A nanobody against a bacterial AsnC-type helix-turn-helix protein

How does a binder grip a surface where aromatic rings lie among charged side chains? The rings offer something to pack against, but covering the nearby charges costs them their water unless the binder supplies polar partners. That is the problem posed by this site, mostly helix with a short loop, on a bacterial HTH AsnC-type domain-containing protein.

The target's sequence is: MDKIDRQILTILSQNSKLTNKEIGAIIHLTGQAVGNRIAHLQQNGTIQRFKIEIKYSQTQFIRVFMDSNKYKDFEHFANAYQEVTAVYKVSGQACYLLVSHFAGNTLAEFIEALSKWARYSVETVIADKTVPVKIDDSFTN

Our starting nanobody is: EVQLVESGGGLVQAGGSLRLSCVASGITLSSSPVAWYRQPPGNERDWVATINRQYVSTADSVKGRFTVSRDNAKNTLYLQMNSLEPEDTATYYCWDMYRVIWGQGTLVTVSS

The predicted pose of the binder on its target:
Amino acid sequence: MDKIDRQILTILSQNSKLTNKEIGAIIHLTGQAVGNRIAHLQQNGTIQRFKIEIKYSQTQFIRVFMDSNKYKDFEHFANAYQEVTAVYKVSGQACYLLVSHFAGNTLAEFIEALSKWARYSVETVIADKTVPVKIDDSFTN
Amino acid sequence: EVQLVESGGGLVQAGGSLRLSCVASGITLSSSPVAWYRQPPGNERDWVATINRQYVSTADSVKGRFTVSRDNAKNTLYLQMNSLEPEDTATYYCWDMYRVIWGQGTLVTVSS
Repeated sequence: MDKIDRQILTILSQNSKLTNKEIGAIIHLTGQAVGNRIAHLQQNGTIQRFKIEIKYSQTQFIRVFMDSNKYKDFEHFANAYQEVTAVYKVSGQACYLLVSHFAGNTLAEFIEALSKWARYSVETVIADKTVPVKIDDSFTN
Repeated sequence: EVQLVESGGGLVQAGGSLRLSCVASGITLSSSPVAWYRQPPGNERDWVATINRQYVSTADSVKGRFTVSRDNAKNTLYLQMNSLEPEDTATYYCWDMYRVIWGQGTLVTVSS
């Protein structure tokens, strides 16, 4: 992946609705040249998919501590909930870290089901203190 | 009493089709994540597909051949199996993942 590809990825990460011509105007390429590079990045798997950033009303980080060897079954259980947007198998004391967005009573219902699988801890986000990170210079040098 | 009862298994030739049913009683399936699993002879059980509300996920090994659906009025989960292969031979189970309740299973045998 060269410098031009990294510039394209940076631009798309900030606004993926820009046209190939608009991207080309920023980085001094034709729209066709941009389009060819994006198609290659998709074909080789560097661009996995296009997504949107959603503001959720609630966010939880749930650590899962398995006492059984039913890891694959647990993964299918956790992935069955659309409110669970990430399932990470992690190193350390926990077996999994879930990122979830349950609201109202649905968290309690999920936790009741989860307790039949594993021990857990739930951390509900009180406030998001993230400062947005620009990724332009990290790709160029 | 809470029960899940699978049916529709049997012997079928390779390339054939079957539709499995899982009828629930004592619970309502419509808001639970429910799944199909299978256990091939002499092997551990494998996940086949899950439906939760409107969302379906399917194991790669059966994607495009098997379809999961649910009829909420009949409280029934279905597995439509097409283009069956001998490797699909297994006992098929339905599973309420919220309550952790299994059915008794239905045997599918695919002859070559």

All structures and binding changes here come from computation, with nothing measured at the bench. Numbering runs sequentially along each chain, without an antibody numbering scheme. Every substitution is in the binder, and each mutant is built on and compared with the best so far, the working design.

We begin with Tyr55Lys in CDR2, where the tyrosine hydrogen-bonds to target Gln82 and packs against it. If this substitution is made, the binder is predicted to bind better. The lysine still lies against Gln82 but now bonds to the backbone of target Asn79, while binder Tyr98 stops packing on target Glu109. A flexible amine may suit that backbone well. We keep Lys55.

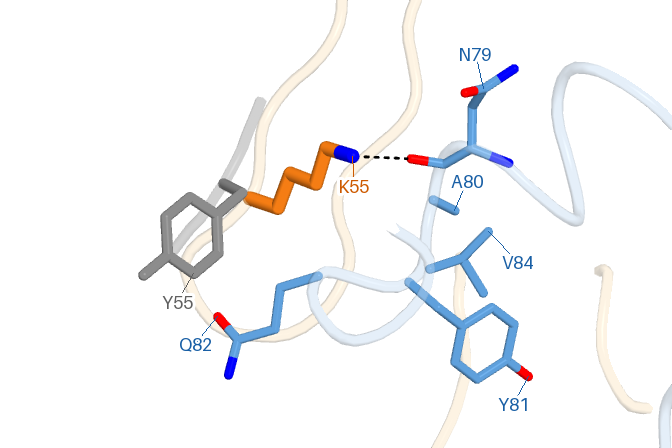
Tyr55Lys near target Asn79 and Gln82, with the old side chain gray, the new one orange and target residues blue. These views use one predicted model apiece and draw its polar contacts as dashes; the text follows the consensus of the predictions, so the two can differ.

Next is Arg53Tyr, also in CDR2. The arginine rests on target Gln82 and forms a salt bridge with Glu83. With Arg53Tyr, the predicted affinity falls. Tyrosine finds no lasting contact, and the lost charge pairing is the likely cost. Arg53 stays.

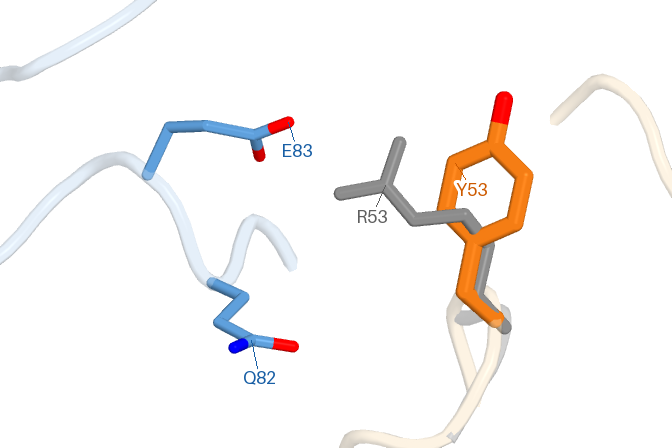
Arg53Tyr near target Gln82 and Glu83.

In CDR1, Pro33Val replaces a proline that sits against target Phe77 and Tyr81. Judged against the working design, this mutant's modelled hold is firmer. Valine touches the same rings, and binder Met97 gains packing on target Trp117. Perhaps a branched side chain on a freer backbone lets the surfaces settle together. Val33 joins the working design.

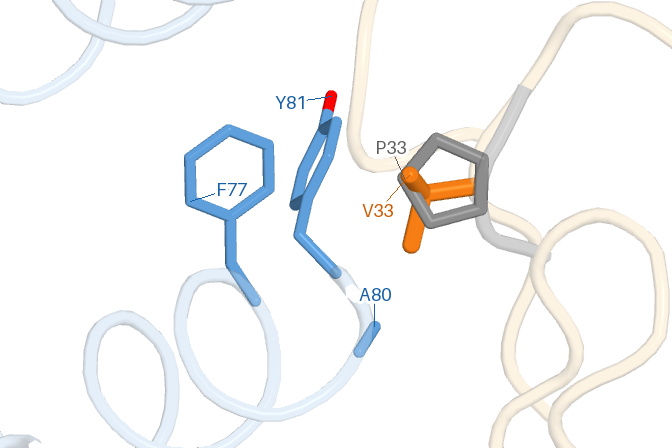
Pro33Val near target Phe77, Ala80 and Tyr81.

Trp95Thr removes a CDR3 ring that lies against target Asp73 and Trp117. For this mutant, computed binding probably persists unchanged. Threonine makes no steady contact and binder Val33 loses target Phe77, but binder Val100 now packs on Trp117, which may compensate. We retain Trp95.

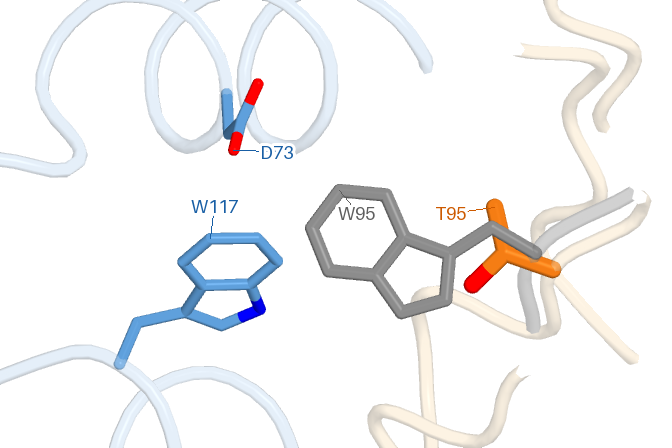
Trp95Thr near target Asp73 and Trp117.

Arg53Ser puts a small polar residue in place of the arginine paired with target Glu83. We'd expect binding to be far weaker than the working design's. Serine has no stable partner, and although binder Gln54 picks up target Gln82, binder Asn52 stops packing on Ala80. Both a ring and a small side chain have now cost us here, which points to the salt bridge. We keep the arginine.

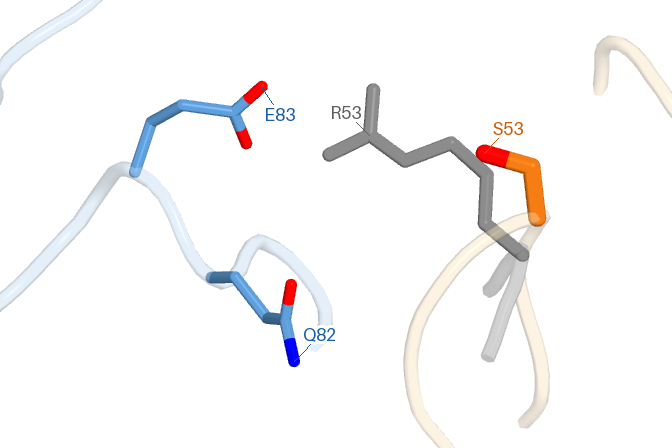
Arg53Ser near target Gln82 and Glu83.

Now consider Val33Tyr/Asn52Pro/Arg53Phe/Val100Ala. On the target, Val33 touches Phe77 and Tyr81, Asn52 bonds to the Ala80 backbone, Arg53 pairs with Glu83, and Val100 grazes Lys116 and Trp117. If these substitutions are made, the binder is predicted to bind far worse. No reliable pose emerges. Proline and phenylalanine cannot supply the old polar interactions, but we cannot apportion blame, and the set is dropped.

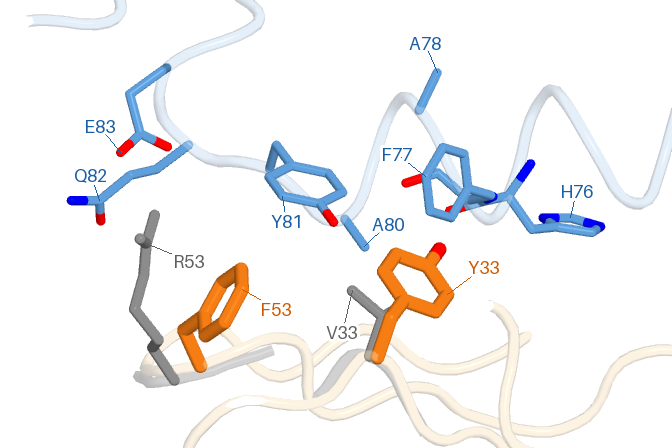
Val33Tyr and Arg53Phe, laid onto the earlier pose, near target Phe77, Tyr81 and Glu83.

Val33Ile/Thr50Ile/Arg53Lys/Tyr98His alters the valine on target Phe77 and Tyr81, a threonine skimming His76 and Ala80, the arginine on Glu83, and a tyrosine on Ala113. With these, the computed affinity falls sharply. Ile33 adds target Ala80, Ile50 packs on His76, and His98 bonds to Tyr81. Binder Trp47 gains a hydrogen bond to His76, while Met97 loses its backbone bond to target Trp117. Lys53 hardly reaches Glu83, so charge alone may be insufficient, though this mutant cannot isolate that. None is kept.

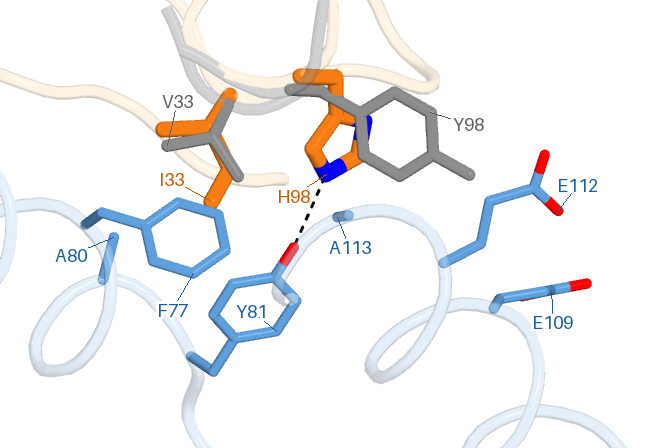
Tyr98His and Val33Ile near target Phe77, Tyr81, Glu112 and Ala113.

Asn52His changes the CDR2 residue that packs on target Ala80 and bonds to its backbone. Against the working design, the modelled hold is neither firmer nor looser. Histidine preserves both interactions and also leans on target Tyr81, apparently to little effect. Asn52 remains.

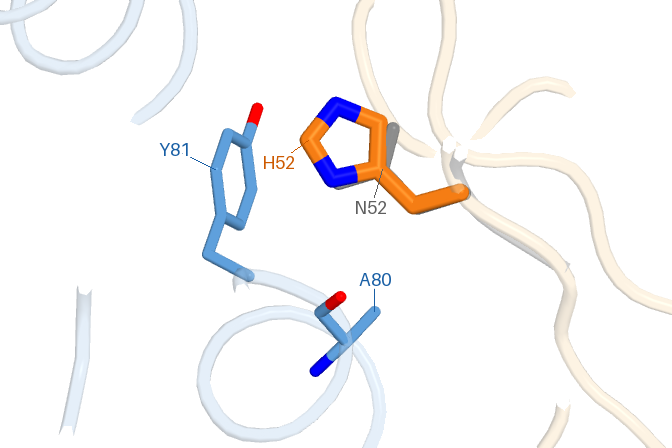
Asn52His near target Ala80 and Tyr81.

Ser57Asn lengthens a CDR2 residue with no regular target contact. Predicted binding probably stays as it is. The amide reaches the backbone of target Asn79, but such a bond may only replace one to water. We leave Ser57 in place.

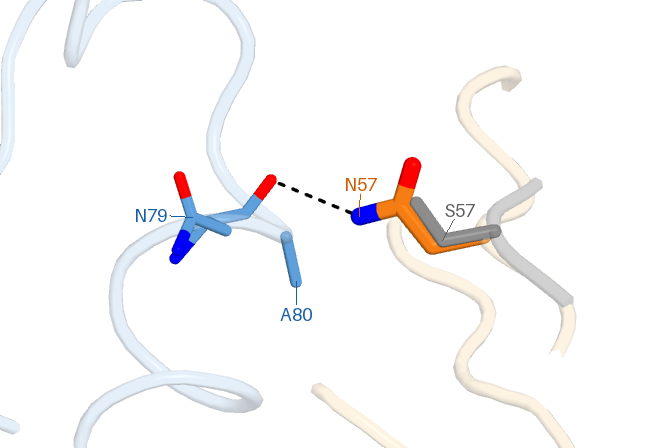
Ser57Asn near target Asn79 and Ala80.

Val34Ile enlarges a CDR1 residue that does not engage the target. We'd expect binding on par with the working design's. Isoleucine does not engage it either, which likely explains the indifference. Val34 stays.

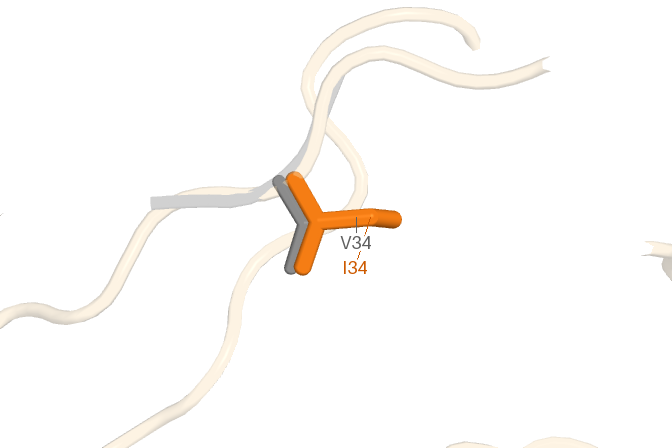
Val34Ile, with no target residue close enough to draw.

Thr50Phe/Asn52Val/Arg53Leu/Lys55His rewrites CDR2, whose old residues respectively brush target His76 and Ala80, bond to Ala80, pair with Glu83, and contact Asn79 and Gln82. If these substitutions are made, the binder is predicted to bind worse. It docks differently, with Phe50 on target Glu22, Ala25 and Ile26, Val52 on Phe139, Leu53 on Ile135 and Asp136, and His55 on Thr140. The greasier loop seems to have lost what located it at the original site. We discard the set.

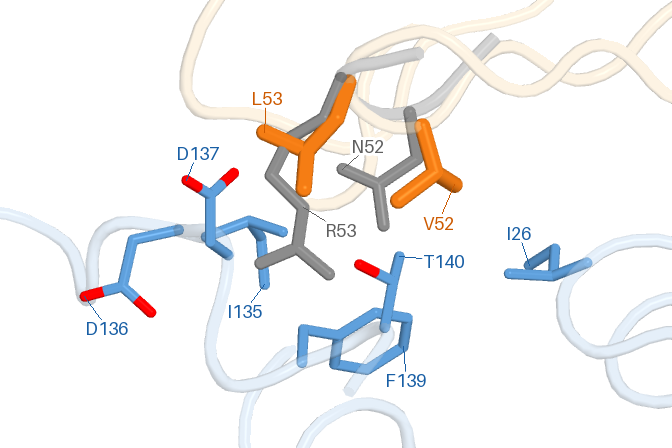
Arg53Leu and Asn52Val, with the old binder laid onto the new pose, near target Ile135, Asp136 and Phe139.

In Ser31Thr/Asn52His/Ser57Asn/Val100Leu, neither serine has a steady partner, Asn52 holds target Ala80, and Val100 just brushes Lys116 and Trp117. With these substitutions, the predicted affinity rises. Thr31 stays clear of the target, His52 packs on Ala80 and Tyr81 without the backbone bond, Asn57 bonds to the Asn79 backbone, and Leu100 packs on Lys116 and Trp117. His52 and Asn57 were each neutral alone, so leucine's longer reach is a plausible contributor, but the gain belongs to the combination. We carry all four forward.

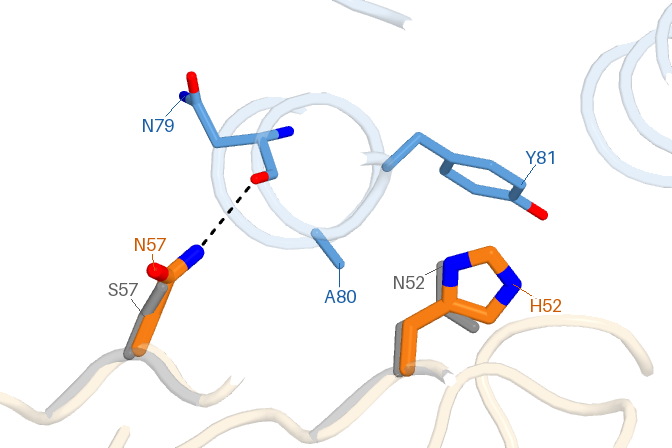
Asn52His and Ser57Asn near target Asn79, Ala80 and Tyr81.

Asn57Gly removes the side chain bonded to the backbone of target Asn79. Judged against the new working design, the modelled hold is no different. That bond disappears, while binder His52 gains one to the target Ala80 backbone. Position 57 seems to matter little, and Asn57 stays.

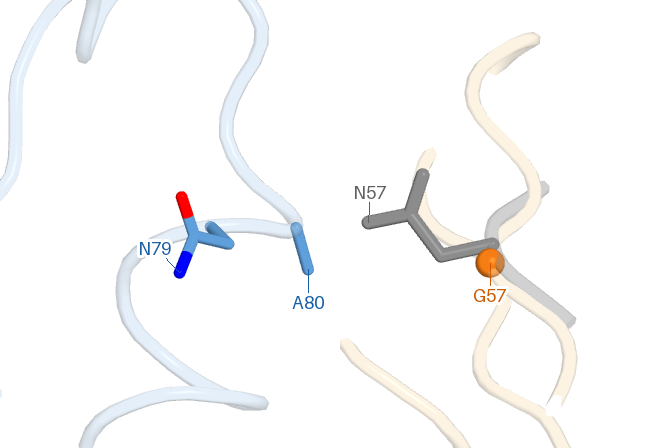
Asn57Gly near target Asn79 and Ala80.

Trp95Arg puts a charge where the ring meets target Asp73 and Trp117. Computed binding probably persists unchanged. Arginine forms a salt bridge with Asp73 but comes close to the like charge of target Lys70, and binder Tyr98 loses its bond to the Glu109 backbone. These effects may cancel, or, as threonine also suggests, the position may simply be tolerant. Trp95 remains.

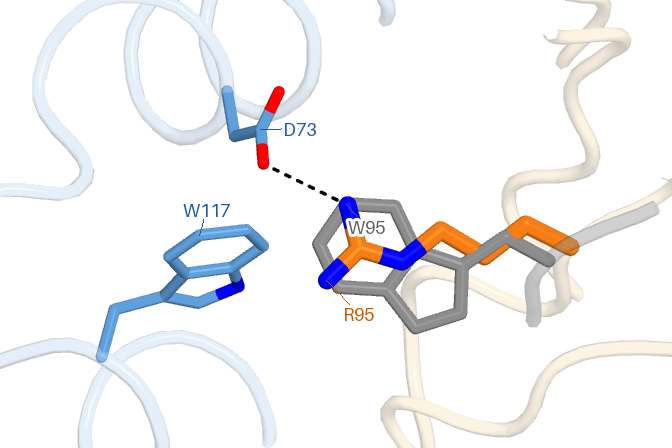
Trp95Arg near target Asp73 and Trp117.

Leu29Val/Ser30Glu/Tyr98Ser/Leu100Phe changes two CDR1 residues without target contacts, the leucine on target Lys116 and Trp117, and the tyrosine, which now bonds to Glu112 and the Glu109 backbone and packs on Ala113. We'd expect binding to match the working design's. Val29 and Glu30 stay uninvolved, Ser98 only skims the surface, and Phe100 keeps leucine's partners. New packing by binder Val33 on target Ala80 and Met97 on Asp73 may offset the lost bonds. The set is not adopted.

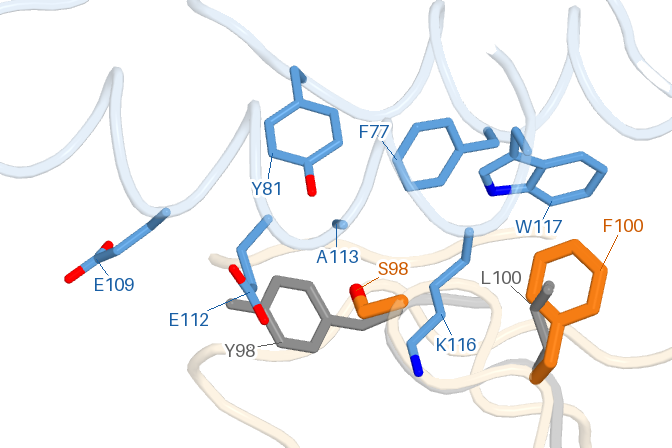
Tyr98Ser and Leu100Phe near target Glu109, Glu112, Lys116 and Trp117.

Ser32Ala takes a hydroxyl from a CDR1 residue with no steady target contact. If it is made, the binder is predicted to bind equally well. Alanine likewise has no partner, and binder Tyr98 gives up its bond to the target Glu109 backbone at no evident cost. Ser32 stays.

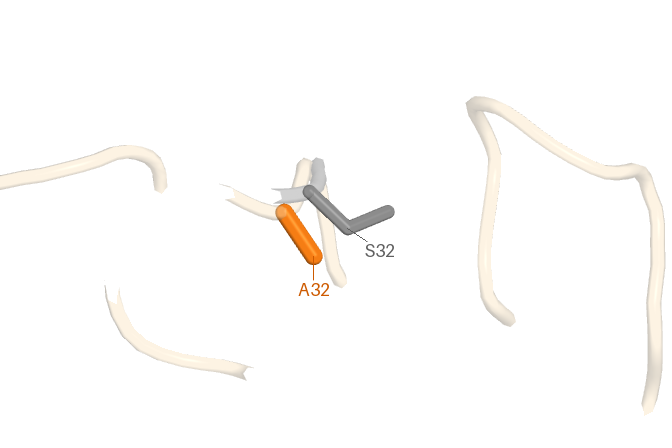
Ser32Ala, with no target residue near enough to show.

Val33Leu/Thr50Pro/Asn57Asp/Leu100Ser changes residues that respectively touch target Phe77 and Tyr81, Ala80, the Asn79 backbone, and Lys116 and Trp117. With these, the modelled affinity drops steeply, and no dependable pose is found. Proline could distort the binder's strand, and serine gives up nonpolar bulk, but the causes cannot be separated. We keep none of them.

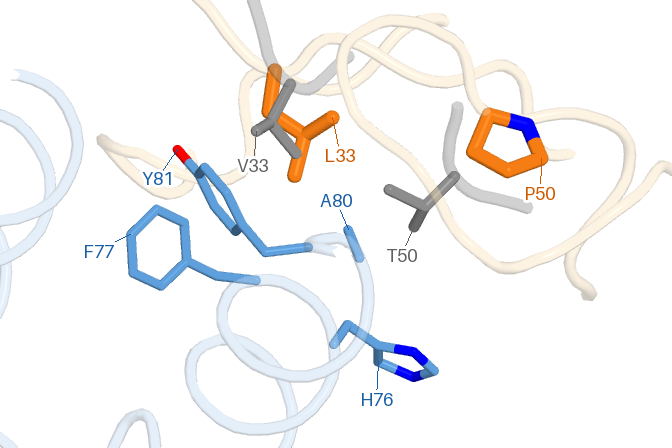
Val33Leu and Thr50Pro near target Phe77, Ala80 and Tyr81.

His52Asn/Tyr98Thr/Arg99His/Leu100Ile alters the histidine on target Ala80 and Tyr81, the tyrosine on Glu109, Glu112 and Ala113, an arginine grazing Lys116, and the leucine on Lys116 and Trp117. Judged against the working design, the predicted hold is about the same. Asn52 bonds to the Ala80 backbone, Thr98 and His99 make only glancing contact, and Ile100 packs as leucine did. Binder Val33 again gains target Ala80 and Met97 gains Asp73, perhaps compensating for the missing tyrosine. The working design stands.

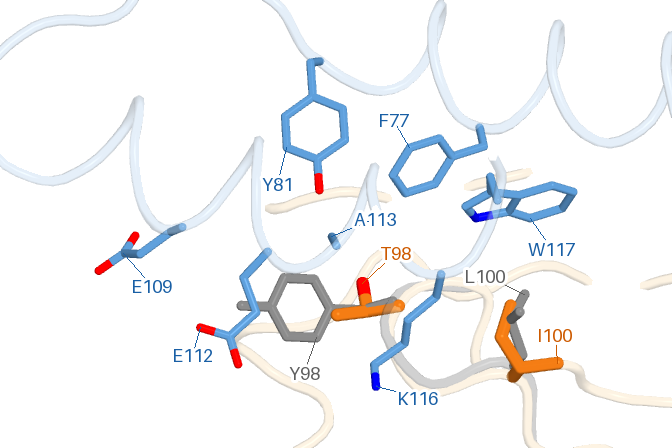
Tyr98Thr and Leu100Ile near target Glu112, Ala113, Lys116 and Trp117.

The best design overall therefore carries Ser31Thr/Pro33Val/Asn52His/Tyr55Lys/Ser57Asn/Val100Leu. It is predicted to bind far better than the starting nanobody, with moderate confidence in the modelled interface.

Its sequence is: EVQLVESGGGLVQAGGSLRLSCVASGITLSTSVVAWYRQPPGNERDWVATIHRQKVNTADSVKGRFTVSRDNAKNTLYLQMNSLEPEDTATYYCWDMYRLIWGQGTLVTVSS

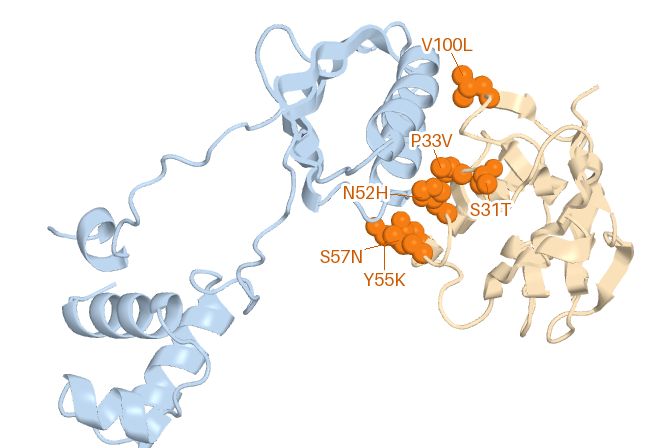
The whole final complex, with the target pale blue, the binder pale orange and side chains that differ from the start as orange spheres.

So what does this target want? The predictions most clearly favor arginine at binder position 53, paired with target Glu83. They favor lysine over tyrosine at 55, reaching the target Asn79 backbone, and valine over proline at 33, against Phe77 and Tyr81. Less directly, they support a sizeable nonpolar residue at 100, such as leucine, isoleucine or phenylalanine, against target Lys116 and Trp117. Binder Tyr37 on target Asp73, Trp47 on His76, and Met97 on His76, Phe77 and Trp117 complete the interface, though none was varied.

There appears to be latitude at binder positions 57, 95 and, in combination, 98, and either asparagine or histidine serves at 52. The predictions argue against replacing Arg53 or stripping CDR2 of its polar side chains, and they advise caution with proline at 50 or 52, which appeared only in combinations that lost a reliable pose.